Biochemist: The target is the transcriptional activator HlyU from Pseudovibrio, possibly just one domain of it: MGFFSRLFGGNKDENSAPAAKAEEFEGYLIYSEPSRRGGQWQTAGRITKQFGEETKEHVFIRADTHASEDEAKEFSSRKAKQIIKEMGDGMFT

The starting nanobody, numbered sequentially along its chain, is: QVQLQESGGGLVQPGGSLRLSCAASGTDVSKHLMGWYRQAPGKERELVASITNGGRISYAESVEGRFTISRDNVKNTLYLQMNSLKPEDTAMYYCRDIPTLSWGQGTQVTVSS

Structure prediction before any mutation:
């Protein structure tokens, strides 16, 4: 039953507003996706960029945690922009 | 060379609807991350909707539930359906082919009574 059974079983709850929130910066997409850690939220996310028909992804996680999800999203966005400015496309190697 | 031509803007009363179109050439809207941006007088250009080459859609909070991005791959055209328009939606609207950093010339949307 494997993987497909879990996917079908998981979709009964909400698909209410499925669109992921993306921010664009210098041709990159930033997904600020803090990880819940206990009662706090850890700075984390993904940066993507399209090269031809391929999309490459850089995942980042940092040690800092925050009391609210909104605060953690702000820090995740700020960190993503820093990575883009410091590494550029080099983040995908 | 990528060319993007927006159309469908105009003057509309609050609560009204408009559908913007972006005809593309030199690029394939089905294979590129595409976006709609807007710029109100005195403000910076902001992303209001995007669609990835894989079909994942994102909206700015200010337009979610009111605007719908879509594309017609046969016509190579990107769309923005704008419903329940508000005066604060007044702006120049731009289509963007994000991987090539290309912009259209824009189409004006004015929401006023």
């Amino acid at each position: 039953m494997g993987f497909f059974s879990r996917l079908f079983g998981g979709n009964k709850d909400e698909n209410s507003a499925p669109a992921a929130k993306a921010e664009e910066f210098e041709g990159y997409l930033i997904y600020s996706e803090p990880s819940r850690r206990g009662g706090q939220w850890q700075t984390a996310g993904r940066i993507t960029k399209q090269f031809g028909e391929e999309t490459k992804e850089h995942v980042f996680i940092r040690a800092d945690t925050h009391a609210s999800e909104d605060e953690a999203k702000e820090f995740s966005s700020r960190k993503a922009k820093q990575i883009i400015k410091e590494m550029g496309d080099g983040m995908f190697t | 060379q990528v060319q993007l031509q927006e159309s469908g803007g105009g003057l509309v009363q609050p609560g009204g609807s408009l559908r913007l179109s972006c005809a593309a050439s030199g690029t394939d809207v089905s294979k590129h991350l595409m976006g709609w941006y807007r710029q109100a007088p005195g403000k910076e250009r902001e992303l209001v909707a995007s669609i990835t080459n894989g079909g994942r859609i994102s909206y700015a909070e200010s337009v979610e539930g009111r605007f719908t991005i879509s594309r017609d791959n046969v016509k190579n055209t990107l769309y923005l359906q704008m419903n329940s328009l508000k005066p604060e939606d007044t702006a120049m609207y731009y289509c963007r082919d994000i991987p090539t950093l290309s912009w259209g010339q824009g189409t004006q949307v004015t929401v006023s009574s």

Structural biologist: All the structures here are predictions, and the outcomes are computed from their interfaces rather than measured.

Biochemist: What happens when the binder's histidine 32, in CDR1, goes to arginine?

Structural biologist: Predicted affinity decreases sharply. His32 only grazes the target's Gln50, and the mutant has no reliable placement. So light a contact does not explain so large a loss. The starting design remains the template for further changes.

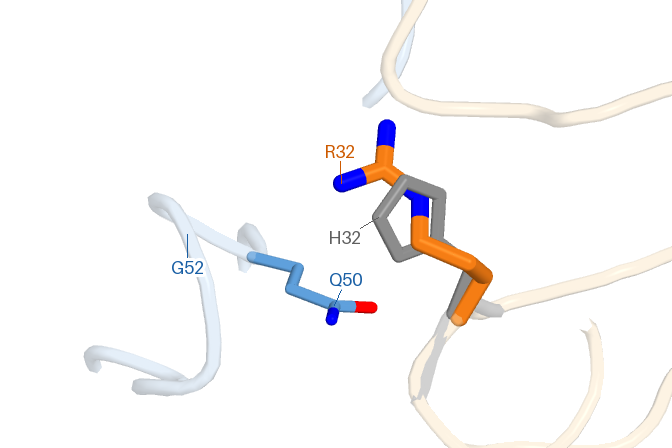
Histidine 32 to arginine, overlaid on the template's pose near Gln50, with the old side chain gray, the new one orange and target residues blue. Dashes in these pictures mark polar contacts in a single prediction; a bond that most other predictions lack is treated as absent in the text.

Biochemist: And serine 58 to glycine, in CDR2?

Structural biologist: Predicted binding is weaker. Ser58 hydrogen-bonds to the target's backbone at Ala20 and Ala22, where a loop runs into a strand. Glycine has no hydroxyl to offer, which may be why the mutant's position becomes uncertain.

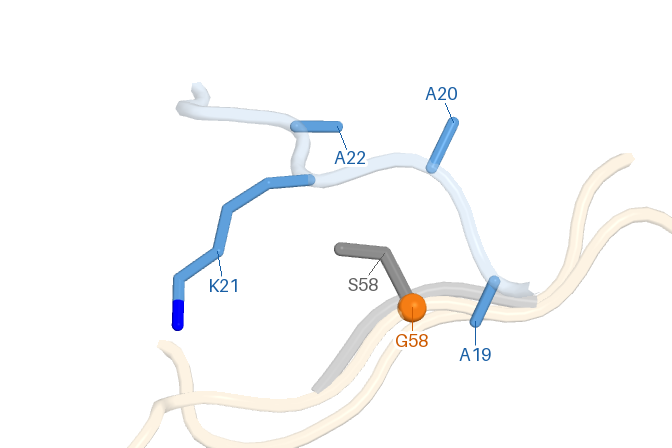
Serine 58 to glycine, overlaid on the template's pose beside the target's Ala20 and Ala22.

Biochemist: What about threonine 52 to glutamate, also in CDR2?

Structural biologist: The predicted effect is neutral. Thr52 skims the target's Tyr31, whereas the longer glutamate hydrogen-bonds to it. Meanwhile the binder's Ser58 loses its bond to the target's Ala22, so gain and loss may cancel. The template stays.

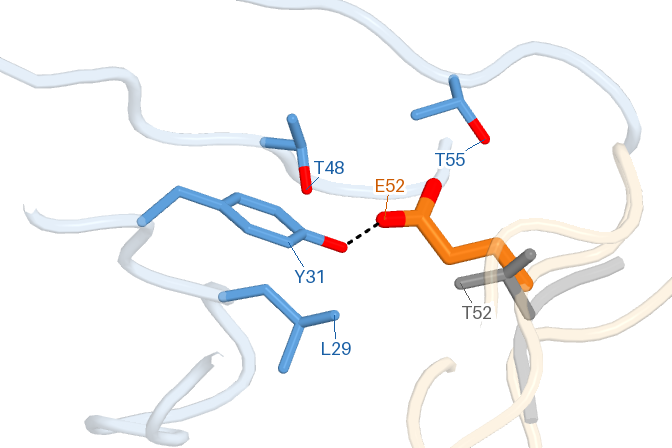
Threonine 52 to glutamate, with the target's Leu29, Tyr31 and Thr48.

Biochemist: In CDR3, how does leucine 101 to phenylalanine fare?

Structural biologist: It outperforms the template in silico. Leu101 hardly reaches the target's Gly27, but the ring rests against both Glu26 and Gly27, while the binder's Ile98 lets go of Gly27. Glycine leaves backbone exposed, which plausibly suits a flat aromatic face. This mutant becomes the template.

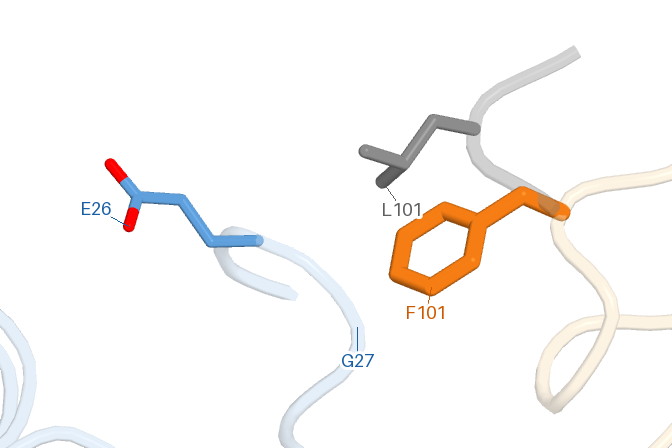
Leucine 101 to phenylalanine, with the target's Glu26 and Gly27.

Biochemist: With Phe101 in place, what does serine 58 to glycine do?

Structural biologist: The predicted effect is strongly negative. Here Ser58 sits against the target's Ala22 and hydrogen-bonds to its backbone. Without it no dependable complex emerges, suggesting that this arrangement relies on the hydroxyl.

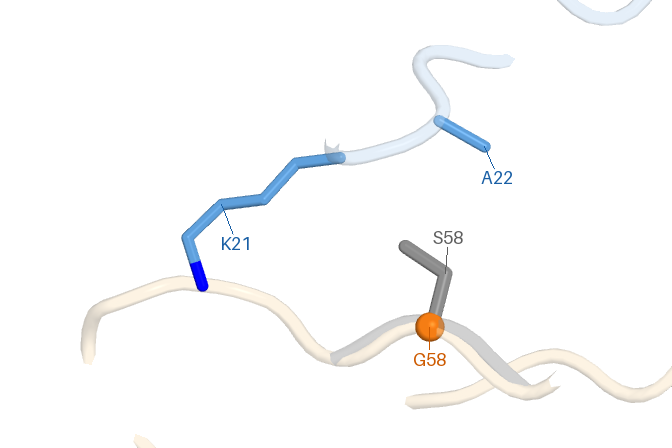
Serine 58 to glycine, overlaid on the template's pose near the target's Lys21 and Ala22.

Biochemist: And asparagine 53 to tyrosine, in CDR2?

Structural biologist: Predicted binding is much weaker. Asn53 lies against the target's Gln50 and hydrogen-bonds to Thr55 and the backbone of Glu53. Its compact amide can both donate and accept hydrogen bonds, in a geometry a bulky ring probably cannot copy. The mutant finds no convincing fit.

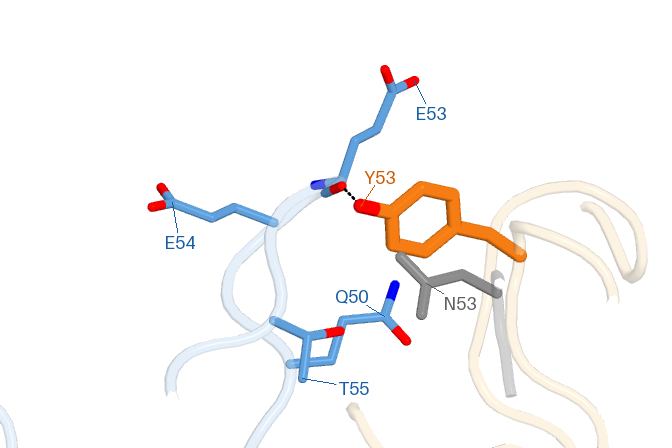
Asparagine 53 to tyrosine, with the target's Gln50, Glu53 and Thr55.

Biochemist: Back in CDR1, what about leucine 33 to asparagine?

Structural biologist: The mutant underperforms in silico. Leu33 nestles against the target's Leu29 and makes a backbone hydrogen bond with Gln50. Asparagine keeps that bond and leans on Gln50, but abandons Leu29. The binder's Leu47 and Ile98 gain contacts, yet these apparently cannot make up for the lost hydrophobic pairing.

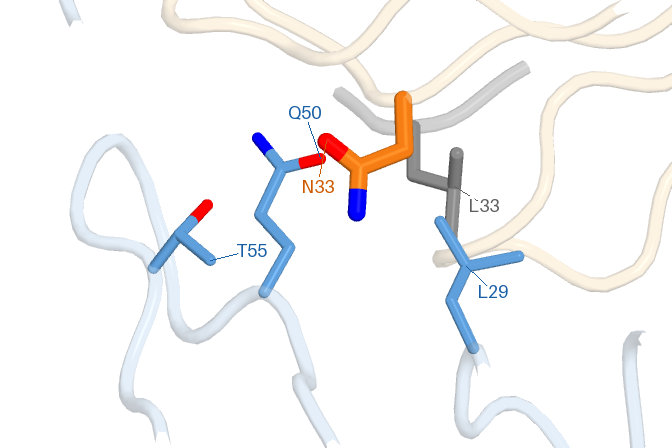
Leucine 33 to asparagine, with the target's Leu29 and Gln50.

Biochemist: Suppose asparagine 53 goes to glycine, along with proline 99 to glycine in CDR3?

Structural biologist: Predicted affinity decreases greatly. Both original residues press against the target's Gln50, and Asn53 adds its hydrogen bonds. Glycines remove those side chains and may loosen both loops. The placement becomes unreliable, and neither change can be singled out.

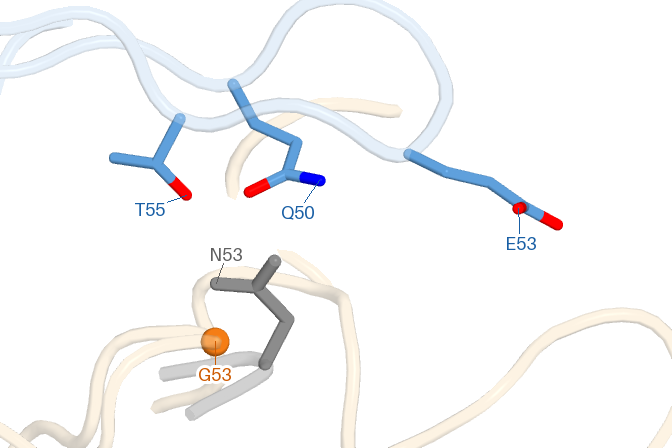
Asparagine 53 to glycine, with the target's Gln50, Glu53 and Thr55.

Biochemist: What does glycine 55 to valine do in CDR2?

Structural biologist: It underperforms by a wide margin in silico. Gly55 has no lasting contact with the target, so contacts cannot explain why the mutant fails to settle. Perhaps the loop needs a backbone shape that branched valine resists.

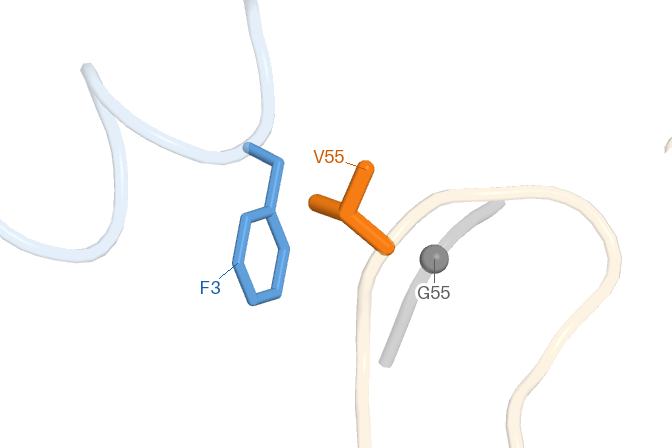
Glycine 55 to valine, overlaid on the template's pose with the target's Phe3.

Biochemist: How about arginine 56 to tyrosine with serine 58 to arginine, both in CDR2?

Structural biologist: The predicted effect is heavily negative. Arg56 lies along the target's Tyr31, though near the similarly charged Arg46, and Ser58 bonds to the backbone of Ala22. The mutant has no trustworthy placement. Crowding at 58 is plausible, but either change could be responsible.

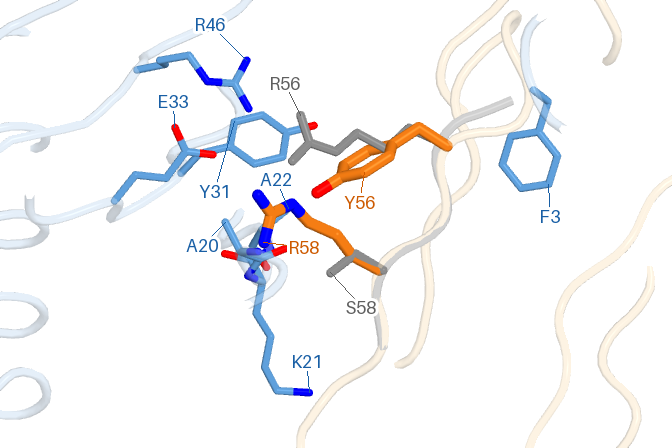
Arginine 56 to tyrosine and serine 58 to arginine, overlaid on the template's pose near the target's Ala22, Tyr31 and Arg46.

Biochemist: And glycine 55 to aspartate with arginine 56 to glycine?

Structural biologist: Predicted binding is weaker. Neither new residue holds a contact with the target. Removing Arg56 ends the likely repulsion from the target's Arg46, but also the contact with Tyr31, and the binder's framework Tyr37 loses its hydrogen bond to Glu24. The two changes cannot be judged separately.

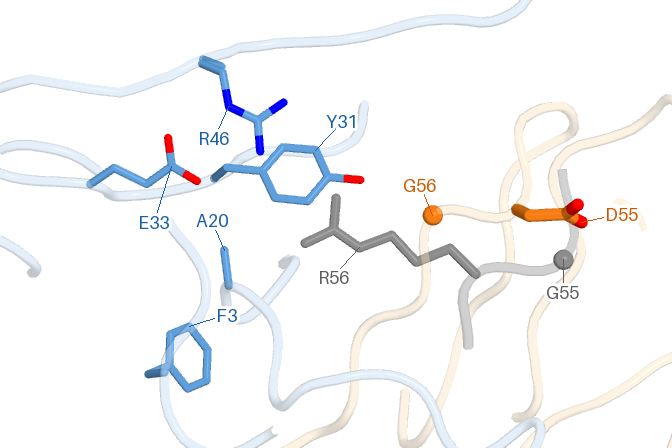
Glycine 55 to aspartate and arginine 56 to glycine, with the target's Tyr31 and Arg46.

Biochemist: What about asparagine 53 to arginine?

Structural biologist: Predicted affinity decreases steeply. Arginine could in principle pair with the target's Glu53, but the template's bond is to that residue's backbone. Arginine is probably too long to reproduce it and the bond to Thr55, and no clear binding position emerges.

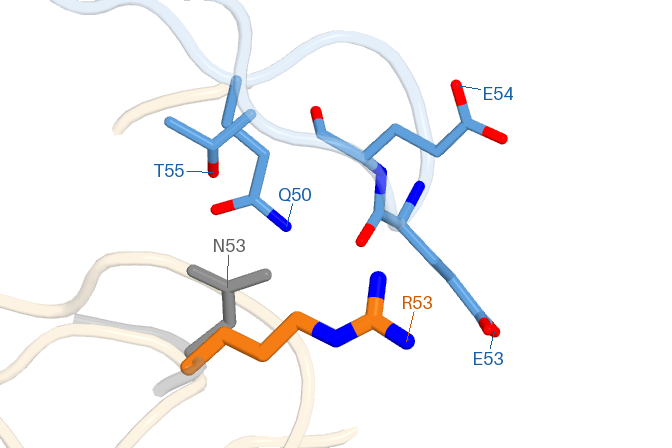
Asparagine 53 to arginine, overlaid on the template's pose near the target's Gln50, Glu53 and Thr55.

Biochemist: And asparagine 53 to threonine?

Structural biologist: This mutant greatly underperforms in silico and has no assured placement. Threonine is small and polar, but its shorter reach and lone hydroxyl seem unable to bridge the target's Glu53 and Thr55 as the amide does.

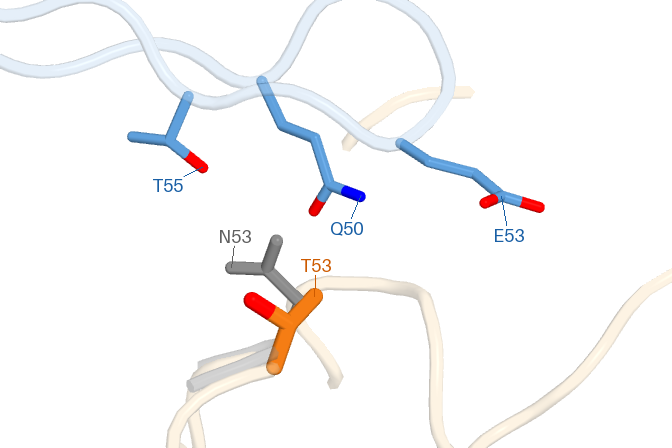
Asparagine 53 to threonine, overlaid on the template's pose near the target's Gln50, Glu53 and Thr55.

Biochemist: Then asparagine 53 to histidine, with tyrosine 59 to valine in CDR2?

Structural biologist: Predicted binding is far weaker, and the modelled complex is uncertain. Tyr59 only brushes the target's Lys21, while Asn53 carries two hydrogen bonds. The other substitutions at 53 cast suspicion on histidine, though valine may contribute. The template still differs from the start only by Phe101.

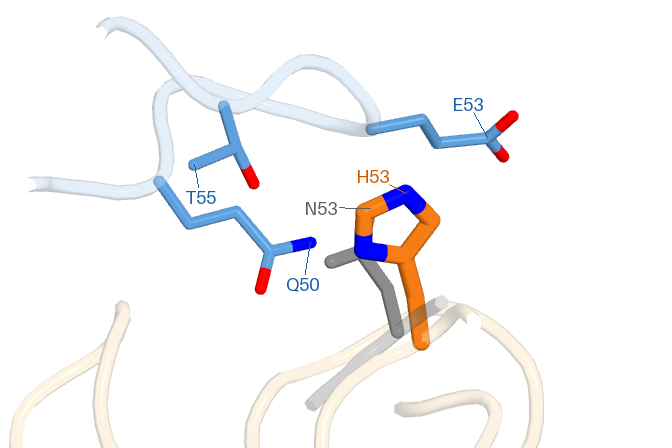
Asparagine 53 to histidine, overlaid on the template's pose near the target's Gln50, Glu53 and Thr55.

Biochemist: What happens with leucine 33 to methionine and threonine 52 to glutamate together?

Structural biologist: Predicted affinity increases. Met33 keeps leucine's contact with the target's Leu29 and its backbone bond with Gln50, and now also fits against Thr48, Lys49 and Gln50. Where Thr52 merely skirts Leu29 and Tyr31, Glu52 lies against both and hydrogen-bonds to Tyr31 and Thr48. Flexible methionine and a carboxylate that accepts bonds from hydroxyls seem well matched to these strands.

The binder also shifts. Its Arg56 gains a salt bridge to the target's Glu57, and Leu47 and Ile98 gain contacts, while Ser58 loses its bond to Ala22 and Glu64 its salt bridge to Lys21. Glu52 alone is neutral on the starting design and Met33 never appears alone, so the credit goes to the pair. Both enter the template.

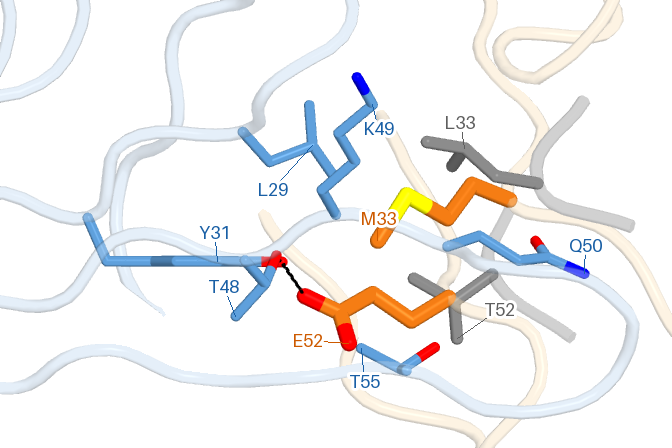
Leucine 33 to methionine and threonine 52 to glutamate, with the target's Leu29, Tyr31, Thr48, Lys49 and Gln50.

Biochemist: On that template, what does serine 58 to tyrosine do?

Structural biologist: The predicted effect is very negative. Ser58 now only lightly touches the target's Ala19, Ala20, Ala22 and Tyr31. The tyrosine mutant has no secure placement, perhaps because the gap is too narrow for a ring.

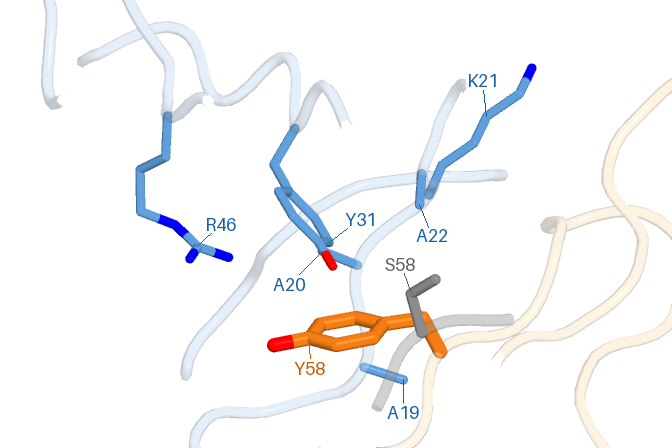
Serine 58 to tyrosine, with the target's Ala19, Ala20, Ala22 and Tyr31.

Biochemist: And serine 58 to glycine on this template?

Structural biologist: Predicted binding is stronger. Serine no longer has a hydrogen bond to lose, and glycine just grazes the target's Ala22 and Tyr31. The binder shifts again: Ile98 leaves the target's Gly27, and Tyr59 forms a backbone-to-backbone hydrogen bond with Ala22. Removing the side chain may let the two main chains approach. A change that is unfavorable on both earlier templates thus joins this one.

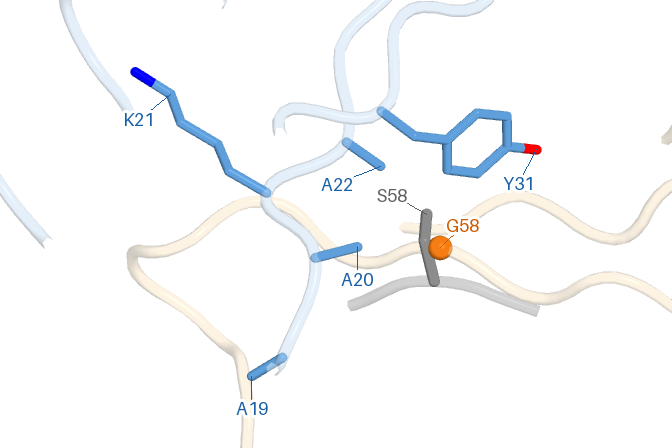
Serine 58 to glycine, with the target's Ala22 and Tyr31.

Biochemist: What about isoleucine 57 to tyrosine with glycine 58 to alanine, in CDR2?

Structural biologist: The mutant underperforms in silico. Residue 57 trades a faint contact with the target's Tyr31 for faint ones with Ser16, Ala17 and Ala19. Ala58 sits against Tyr31, and the binder's Gly55 gains a backbone bond to Ser16, but its Tyr37 comes away from Glu24. That loss may outweigh the gains, though neither change is isolated.

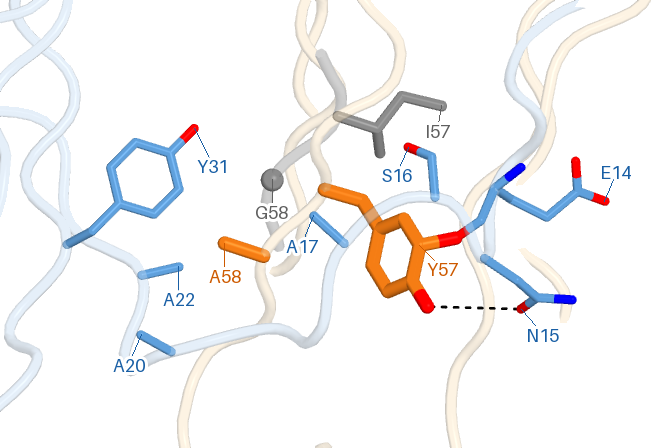
Isoleucine 57 to tyrosine and glycine 58 to alanine, with the target's Ser16, Ala17 and Tyr31.

Biochemist: Which design comes out best overall?

Structural biologist: The one with Met33, Glu52, Gly58 and Phe101. Its interface is confidently modelled, and its predicted binding is far stronger than the starting design's: QVQLQESGGGLVQPGGSLRLSCAASGTDVSKHMMGWYRQAPGKERELVASIENGGRIGYAESVEGRFTISRDNVKNTLYLQMNSLKPEDTAMYYCRDIPTFSWGQGTQVTVSS

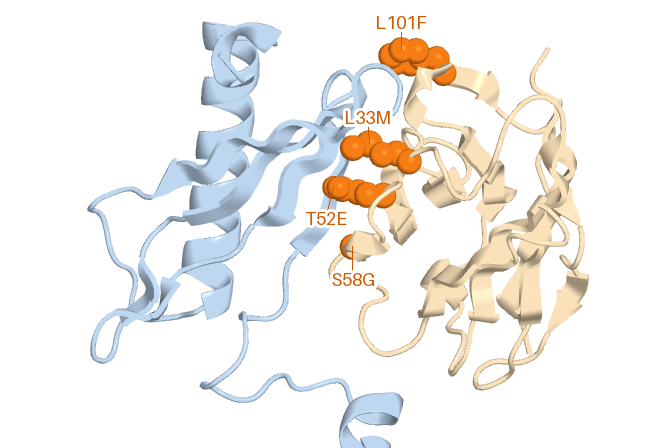
The final complex, with the target pale blue, the binder pale orange and side chains that differ from the start as orange spheres.

Biochemist: So what does this target want from a binder?

Structural biologist: The predictions favor close coverage of its strands. The binder's Lys31, Met33, Asn53 and Pro99 gather around the target's Gln50. Position 53 favors asparagine's compact amide, and position 33 a hydrophobic chain that reaches Leu29. Alongside Met33, glutamate at 52 suits the hydroxyls of the target's Tyr31 and Thr48. An aromatic ring is favored at 101, although it is not among the final model's main contacts.

The binder's Tyr37 and Leu47 cover the target's Glu24, and salt bridges join the binder's Arg96, Arg56 and Glu61 to the target's Glu24, Glu57 and Lys73, respectively. Position 58 is best kept small: serine while its hydroxyl bonds to the target's backbone, and glycine once Met33 and Glu52 are present. The predictions argue against replacing Asn53, putting bulk at 58 or asparagine at 33, and introducing arginine at 32 or valine at 55, even though the original residues at those last two positions make little or no contact.